# Tuning a minibinder against a DUF1488 protein from Paraburkholderia

The starting design is an 80-residue minibinder that finds no convincing way to sit on its target, a DUF1488 domain-containing protein from Paraburkholderia. Every structure and every effect on binding here is a computer prediction, with nothing measured.

Target sequence: MLINFPSGPAFWTTNRTIAFAAFVDGVEVICELSLEAIEEHFGASRSRRDSMIAAFDRHRSRIEAVAQRVIPQRLAAGRCPLFSRDFY

Starting binder: MSLEELVDKLFDENYERFVEAAKEGDTARAVVIFWFIQYELEKAGMKYVKPPKDLNELDEKGIIKAYEEYKKKFREAASQ

The predicted pose of the binder on its target:
Amino acid sequence: MLINFPSGPAFWTTNRTIAFAAFVDGVEVICELSLEAIEEHFGASRSRRDSMIAAFDRHRSRIEAVAQRVIPQRLAAGRCPLFSRDFY
Amino acid sequence: MSLEELVDKLFDENYERFVEAAKEGDTARAVVIFWFIQYELEKAGMKYVKPPKDLNELDEKGIIKAYEEYKKKFREAASQ
């Protein structure tokens, strides 16, 4: 399974998550990072939307490494949710 | 195939899928389709072109208009 992460910016969803793309064997996957995970592990405040994206950007390689670990076991319908528990 | 032809091809091939996402209000899928197109064009040698933002604030027609505007930006980048 080949997993690539394009350099496109992370973005807010209507599901109270920050999303970013992965390509899994050439097929796009939506990784959705919960606000709880960002607040608990990356020192961001949910009251500042740009603070949450900045925290994502500062920790992007760590977030992508976690996503690479969990995608093979969690991918469903082109989506992969990431939770606070994934970052211990 | 020229970069301009590749831009047209990729946007044409993904148009129906993008419209479906817009109709469903699935802005996350719509944005990821933008990044898929960008990823394919970067493999062909194009520089990064910043995708439109704030799709969550747009209605279906506005989201589809953003697709056409992103295509125009790639066309401009591909031509002189």

Each design makes one change to the running best and is compared with it.

## Helix 2 and the target's N-terminal loop

Here Ala44→Glu is predicted to raise binding. The binder now has a pose worth interpreting, yet Glu44, on its helix 2, makes no lasting contact with the target. The contacts don't explain the gain, which may come indirectly from placing a charged, helix-friendly residue there. This design becomes the running best.

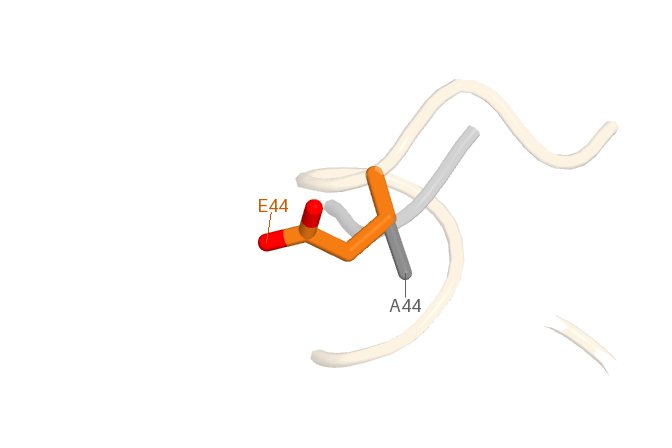
Ala44→Glu, with no target residue near enough to draw; in these close-ups the old side chain is gray, the new one orange and target residues blue. In every panel, a dashed line is a polar contact in that particular model; the text goes by what most predictions agree on, which may be fewer bonds.

My guess from the prediction is that Glu42→His weakens binding. The binder's Glu42, also on helix 2, hydrogen-bonds to Ser7 in a target loop, and with histidine the complex has no reliable pose. A carboxylate is a good acceptor for a serine hydroxyl, and a mostly neutral ring probably cannot match its reach and geometry. Glu42 stays.

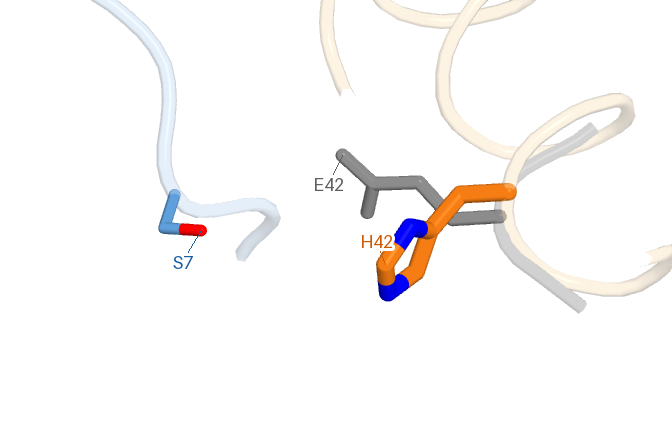
Glu42→His, shown with the target's Ser7.

Tyr39→Phe, applied to this binder, yields a design predicted to be about equivalent to the running best. Tyr39 on helix 2 lies against the target's Asn4, Pro6 and Phe23 and hydrogen-bonds to Asn4. Phenylalanine gives up that bond but touches the same residues, suggesting that the ring does the useful work and the hydroxyl adds little. With nothing gained, tyrosine stays.

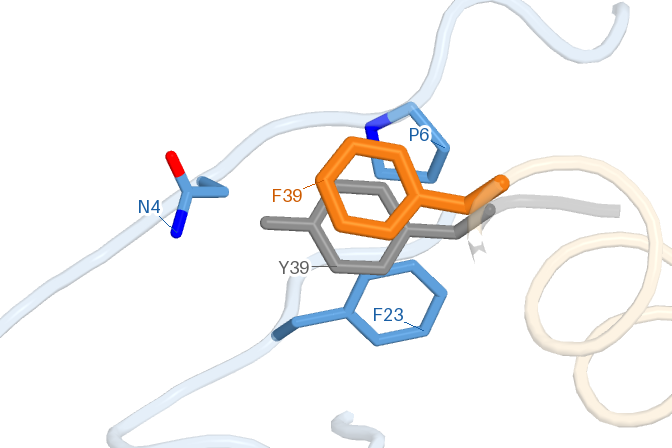
Tyr39→Phe, shown with the target's Asn4, Pro6 and Phe23.

## Around the target's Glu28 and Phe23

The Arg17→Thr form of the binder is expected to grip the target far less tightly. Arg17 reaches from helix 1 to form a salt bridge with Glu28, on a target strand. Threonine is short and uncharged, and with it the pose becomes uncertain. I infer that this charge pair helps hold the binder in position, and Arg17 is retained.

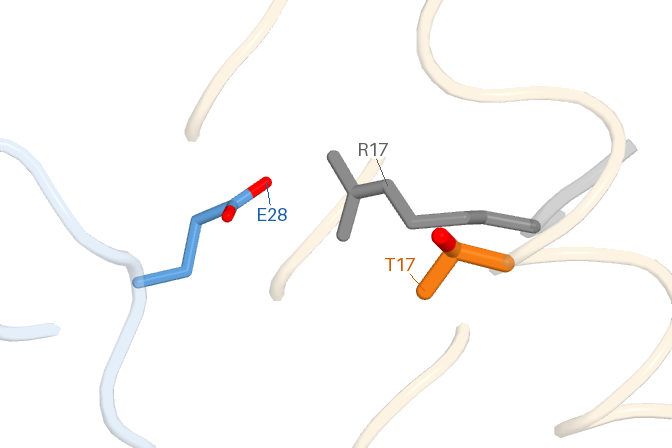
Arg17→Thr, shown with the target's Glu28.

Computed scoring of Phe36→Arg against the target places it above the running best. The binder's Phe36, on helix 2, only leans on the target's Phe23. Arginine keeps that contact, lies along Glu28 and forms a salt bridge with it, and hydrogen-bonds to the backbone of Gly26.

This spot on the target has an aromatic ring, an acid and an available backbone group close together. Arginine probably suits it because its long hydrocarbon stem can cover nonpolar surface while its charged tip serves the polar partners. Arg36 is carried forward along with Glu44.

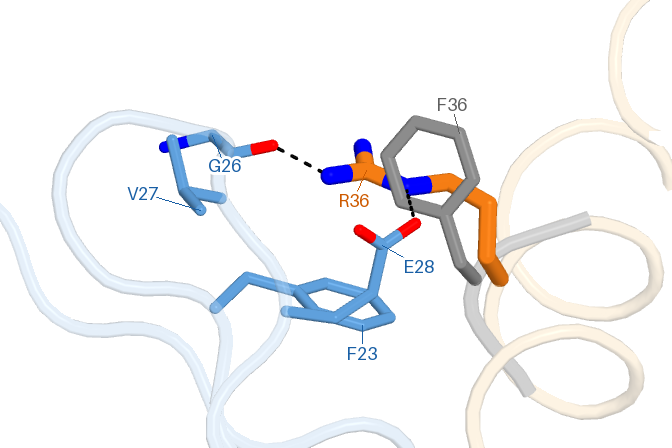
Phe36→Arg, shown with the target's Phe23, Gly26, Val27 and Glu28.

Here Tyr39→Arg lowers predicted binding sharply. In the running best, the binder's Tyr39 rests against the target's Pro6 and Phe23, and arginine leaves the complex without a dependable pose. It is the same kind of swap as at position 36, only a helical turn away, but these partners are nonpolar and offer no acid to pair with. Since phenylalanine is tolerated, the likely requirement is a flat, uncharged ring. Tyr39 remains.

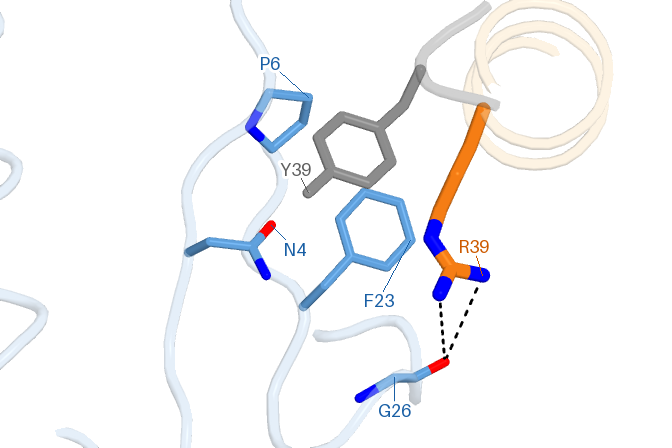
Tyr39→Arg, shown with the target's Asn4, Pro6, Phe23 and Gly26.

My guess, going by the model, is that Arg17→Ala greatly weakens binding. Alanine cannot make the salt bridge to the target's Glu28, and again no clear pose emerges. Alanine is comfortable in helices, so threonine's awkward branching is unlikely to be the whole story of the earlier loss. Both lack reach and positive charge, and Arg36 apparently cannot compensate, even though it pairs with the same glutamate. The change is dropped.

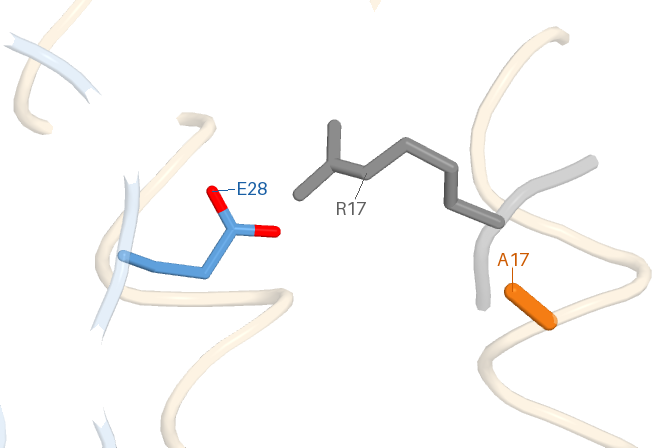
Arg17→Ala, shown with the target's Glu28.

## The target's Pro9 and Phe11, and the binder's loop after helix 2

Val49→Ile, applied to this binder, yields what is predicted to be a tighter binder of the target. Position 49 is in the binder's loop after helix 2, and neither side chain keeps any contact with the target. The extra carbon might settle that loop, but the contacts give no explanation. Ile49 joins Glu44 and Arg36 in the running best.

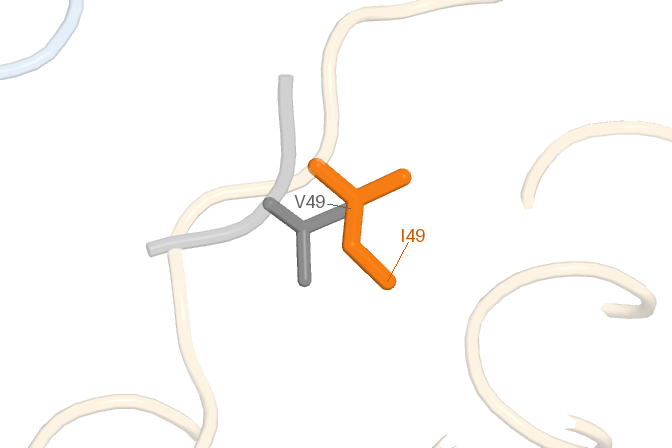
Val49→Ile, with no target residue near enough to draw.

The Ala30→Val form of the binder grips the target much less tightly in the prediction. Neither residue at this helix 2 position holds a contact with the target, but the neighbors shift. The binder's Val32 leaves the target's Phe11, and Arg36 no longer lies along Glu28. The binder's Trp35 loses its hydrogen bond to the target's Pro9 backbone and picks up contacts with Pro6 and Phe23.

A bulkier, branched side chain plausibly disturbs how helix 2 fits within the binder, and so how it meets the target. Ala30 is kept.

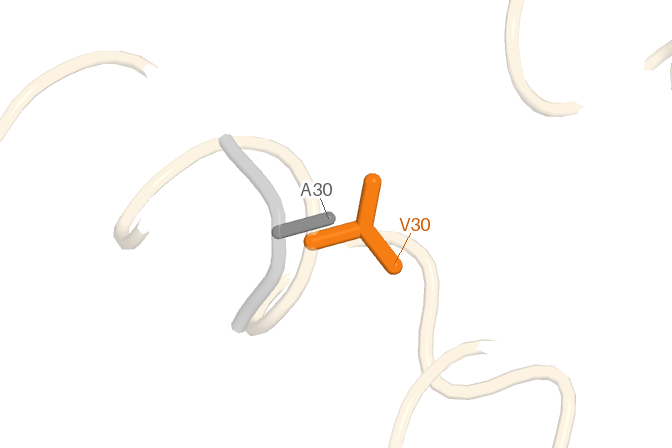
Ala30→Val, with no target residue near enough to draw.

Computed scoring of Val31→Gln against the target places it far below the running best. The binder's Val31 sits on helix 2 against Phe11, on a target strand, and glutamine still touches that ring. What disappears is the hold on the target's Pro9: both the backbone hydrogen bond from the binder's Trp35 and the contact from its loop residue Tyr48. A longer, polar side chain seems to fit this greasy spot poorly and unsettle its surroundings, so Val31 stays.

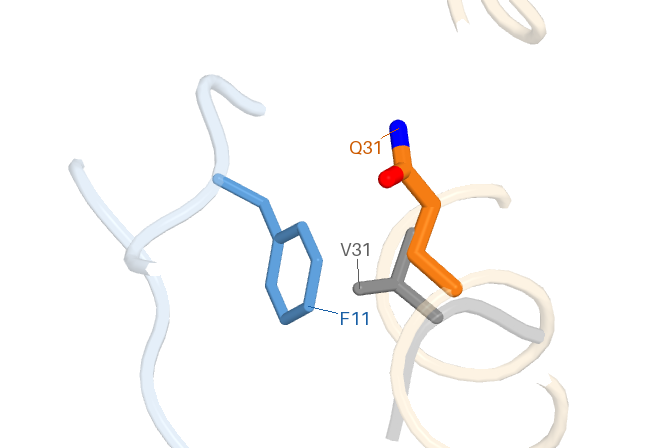
Val31→Gln, shown with the target's Phe11.

Here Val32→Ile is expected to lower binding. The binder's Val32 nestles among the target's Phe11, Ala21, Glu28 and Ile30, on the face of the strands, and isoleucine meets exactly the same residues. The contacts alone don't account for the loss. Perhaps valine already fills the space, so that an added carbon only crowds it. Valine is retained.

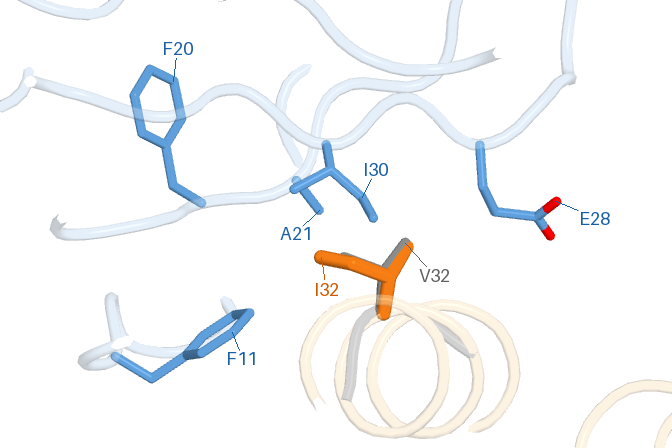
Val32→Ile, shown with the target's Phe11, Phe20, Ala21, Glu28 and Ile30.

My guess from the modelling is that Lys50→Glu weakens binding severely. Lys50, in the binder's loop, has no persistent target contact, whereas glutamate touches the target's Pro9. Meanwhile the binder's Tyr48 comes off Pro9, and Trp35 trades its backbone hydrogen bond for contacts with the target's Pro6, Phe11 and Phe20. The charge reversal appears to rearrange this corner of the interface, and the new contacts evidently don't make up for the old ones. Lys50 stays.

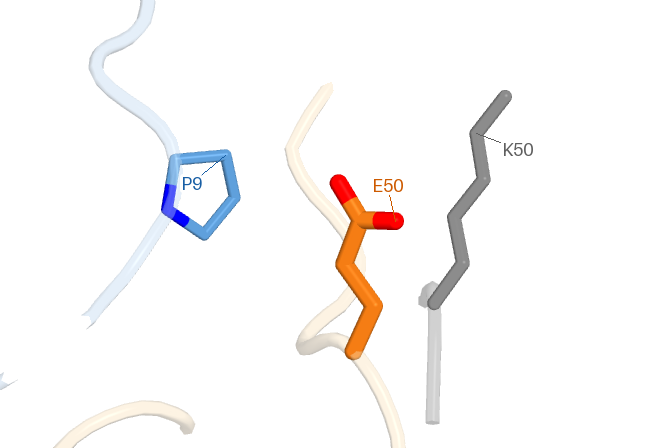
Lys50→Glu, shown with the target's Pro9.

Tyr39→Arg, applied to the binder now that it carries Ile49, again yields a far looser binder of the target in the prediction. The ring that covered the target's Pro6 and Phe23 is gone, and so is any trustworthy pose. The repeat supports the idea that this nonpolar patch is a poor home for a flexible, charged side chain. The running best keeps Tyr39.

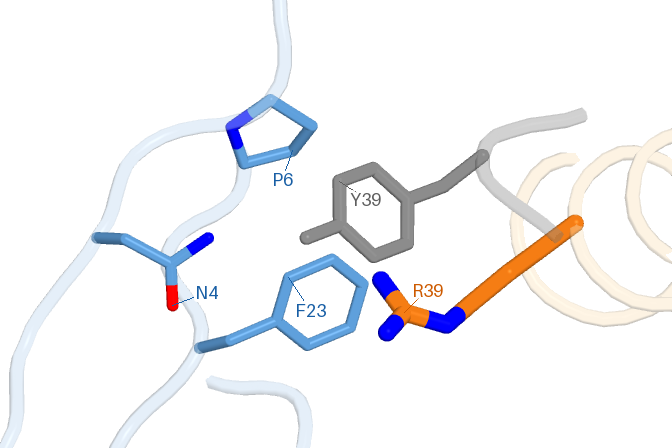
Tyr39→Arg, shown with the target's Asn4, Pro6 and Phe23.

The Pro51→Leu form of the binder is modelled as gripping the target less tightly. Neither residue at this loop position stays in touch with the target, so the contacts offer no reason. Proline restricts the backbone, and removing it may loosen the loop that presents the binder's Tyr48. The change is not kept.

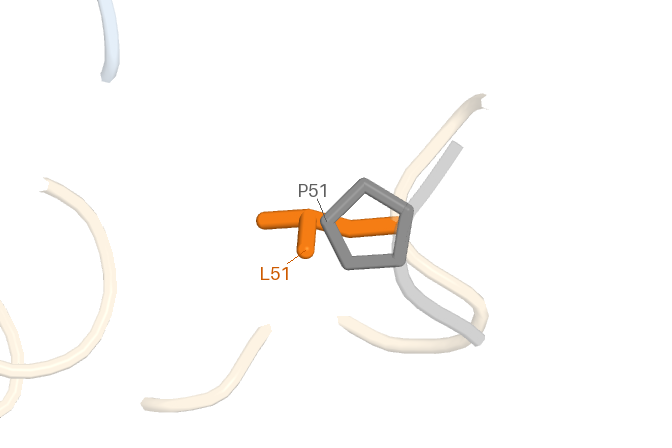
Pro51→Leu, with no target residue near enough to draw.

Computed scoring of Trp35→Phe against the target places it below the running best. Trp35 on helix 2 covers the target's Gly8, Pro9 and Ala21 and hydrogen-bonds to the Pro9 backbone. Phenylalanine keeps the nonpolar contacts and adds Phe11, but it has no ring NH to donate a hydrogen bond. The binder's Tyr48 also leaves Pro9, while its Lys53 moves against Pro9 and Phe11.

Tryptophan's advantage is probably that it combines a broad ring with a directional bond to the target's loop. It stays.

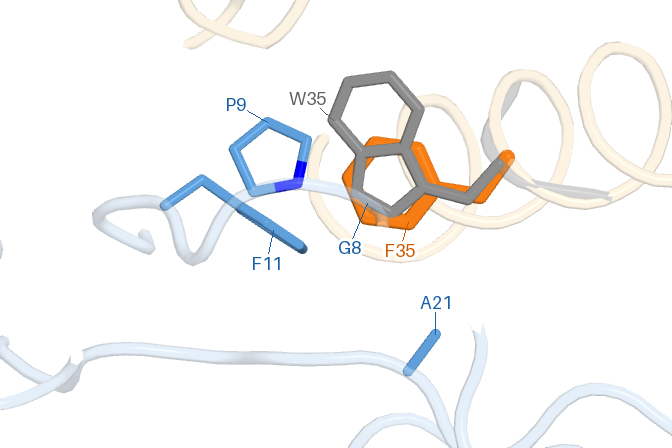
Trp35→Phe, shown with the target's Gly8, Pro9, Phe11 and Ala21.

## Helix 1 and the target's Glu28

Here Arg17→Lys is predicted to raise binding. Lysine preserves the salt bridge to the target's Glu28, and the binder's Arg29 gains a hydrogen bond to the backbone of the target's Ala77. Taken with threonine and alanine, this suggests that position 17 needs a long, positive side chain. Lysine's edge over arginine is harder to explain, though its slimmer tip may let the binder settle enough for Arg29 to form that bond. Lys17 is carried forward.

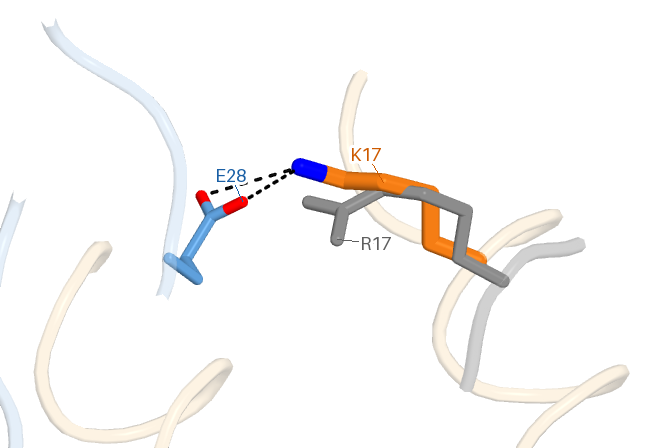
Arg17→Lys, shown with the target's Glu28.

## The whole interface

The best design overall combines Arg17→Lys, Phe36→Arg, Ala44→Glu and Val49→Ile. It has a confidently modelled interface and is predicted to bind far better than the starting design.

Final binder: MSLEELVDKLFDENYEKFVEAAKEGDTARAVVIFWRIQYELEKEGMKYIKPPKDLNELDEKGIIKAYEEYKKKFREAASQ

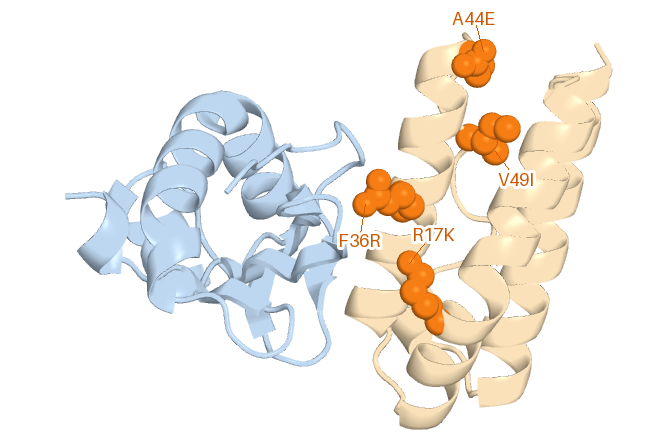
The whole final complex, with the target pale blue, the binder pale orange and the side chains that differ from the start as orange spheres.

The predictions favor a helix that lays nonpolar side chains across the target's strands and N-terminal loop. On the binder, that means compact valines at 31 and 32 against the target's Phe11, tryptophan at 35 bonded to the Pro9 backbone, and an aromatic ring at 39 over Pro6 and Phe23. Beside that patch, the target's Glu28 favors long, positive partners: lysine at binder position 17 and arginine at 36, which also reaches Phe23 and the Gly26 backbone.

Other contacts complete the modelled interface, although none is tested by a change of its own. The binder's Ala28 meets the target's Phe11 and Ile30, Tyr48 rests on Pro9, and Asn56 bonds to the Trp12 backbone and touches Thr14. The binder's Asp26 pairs with the target's Arg79, while its Arg29 lies against Ile30 and bonds to the Ala77 backbone, despite being near the like charge of Arg79.

Away from steady contact, the predictions favor Glu44 and Ile49 and keeping Ala30, Lys50 and Pro51, and they prefer glutamate to histidine at 42. They argue against short, neutral residues at binder position 17, a longer polar one at 31, extra bulk at 30 or 32, and arginine at 39. They also argue against disturbing the hydrogen bond from Trp35 to the target's Pro9, since its loss repeatedly accompanies weaker predicted binding, even when new contacts appear.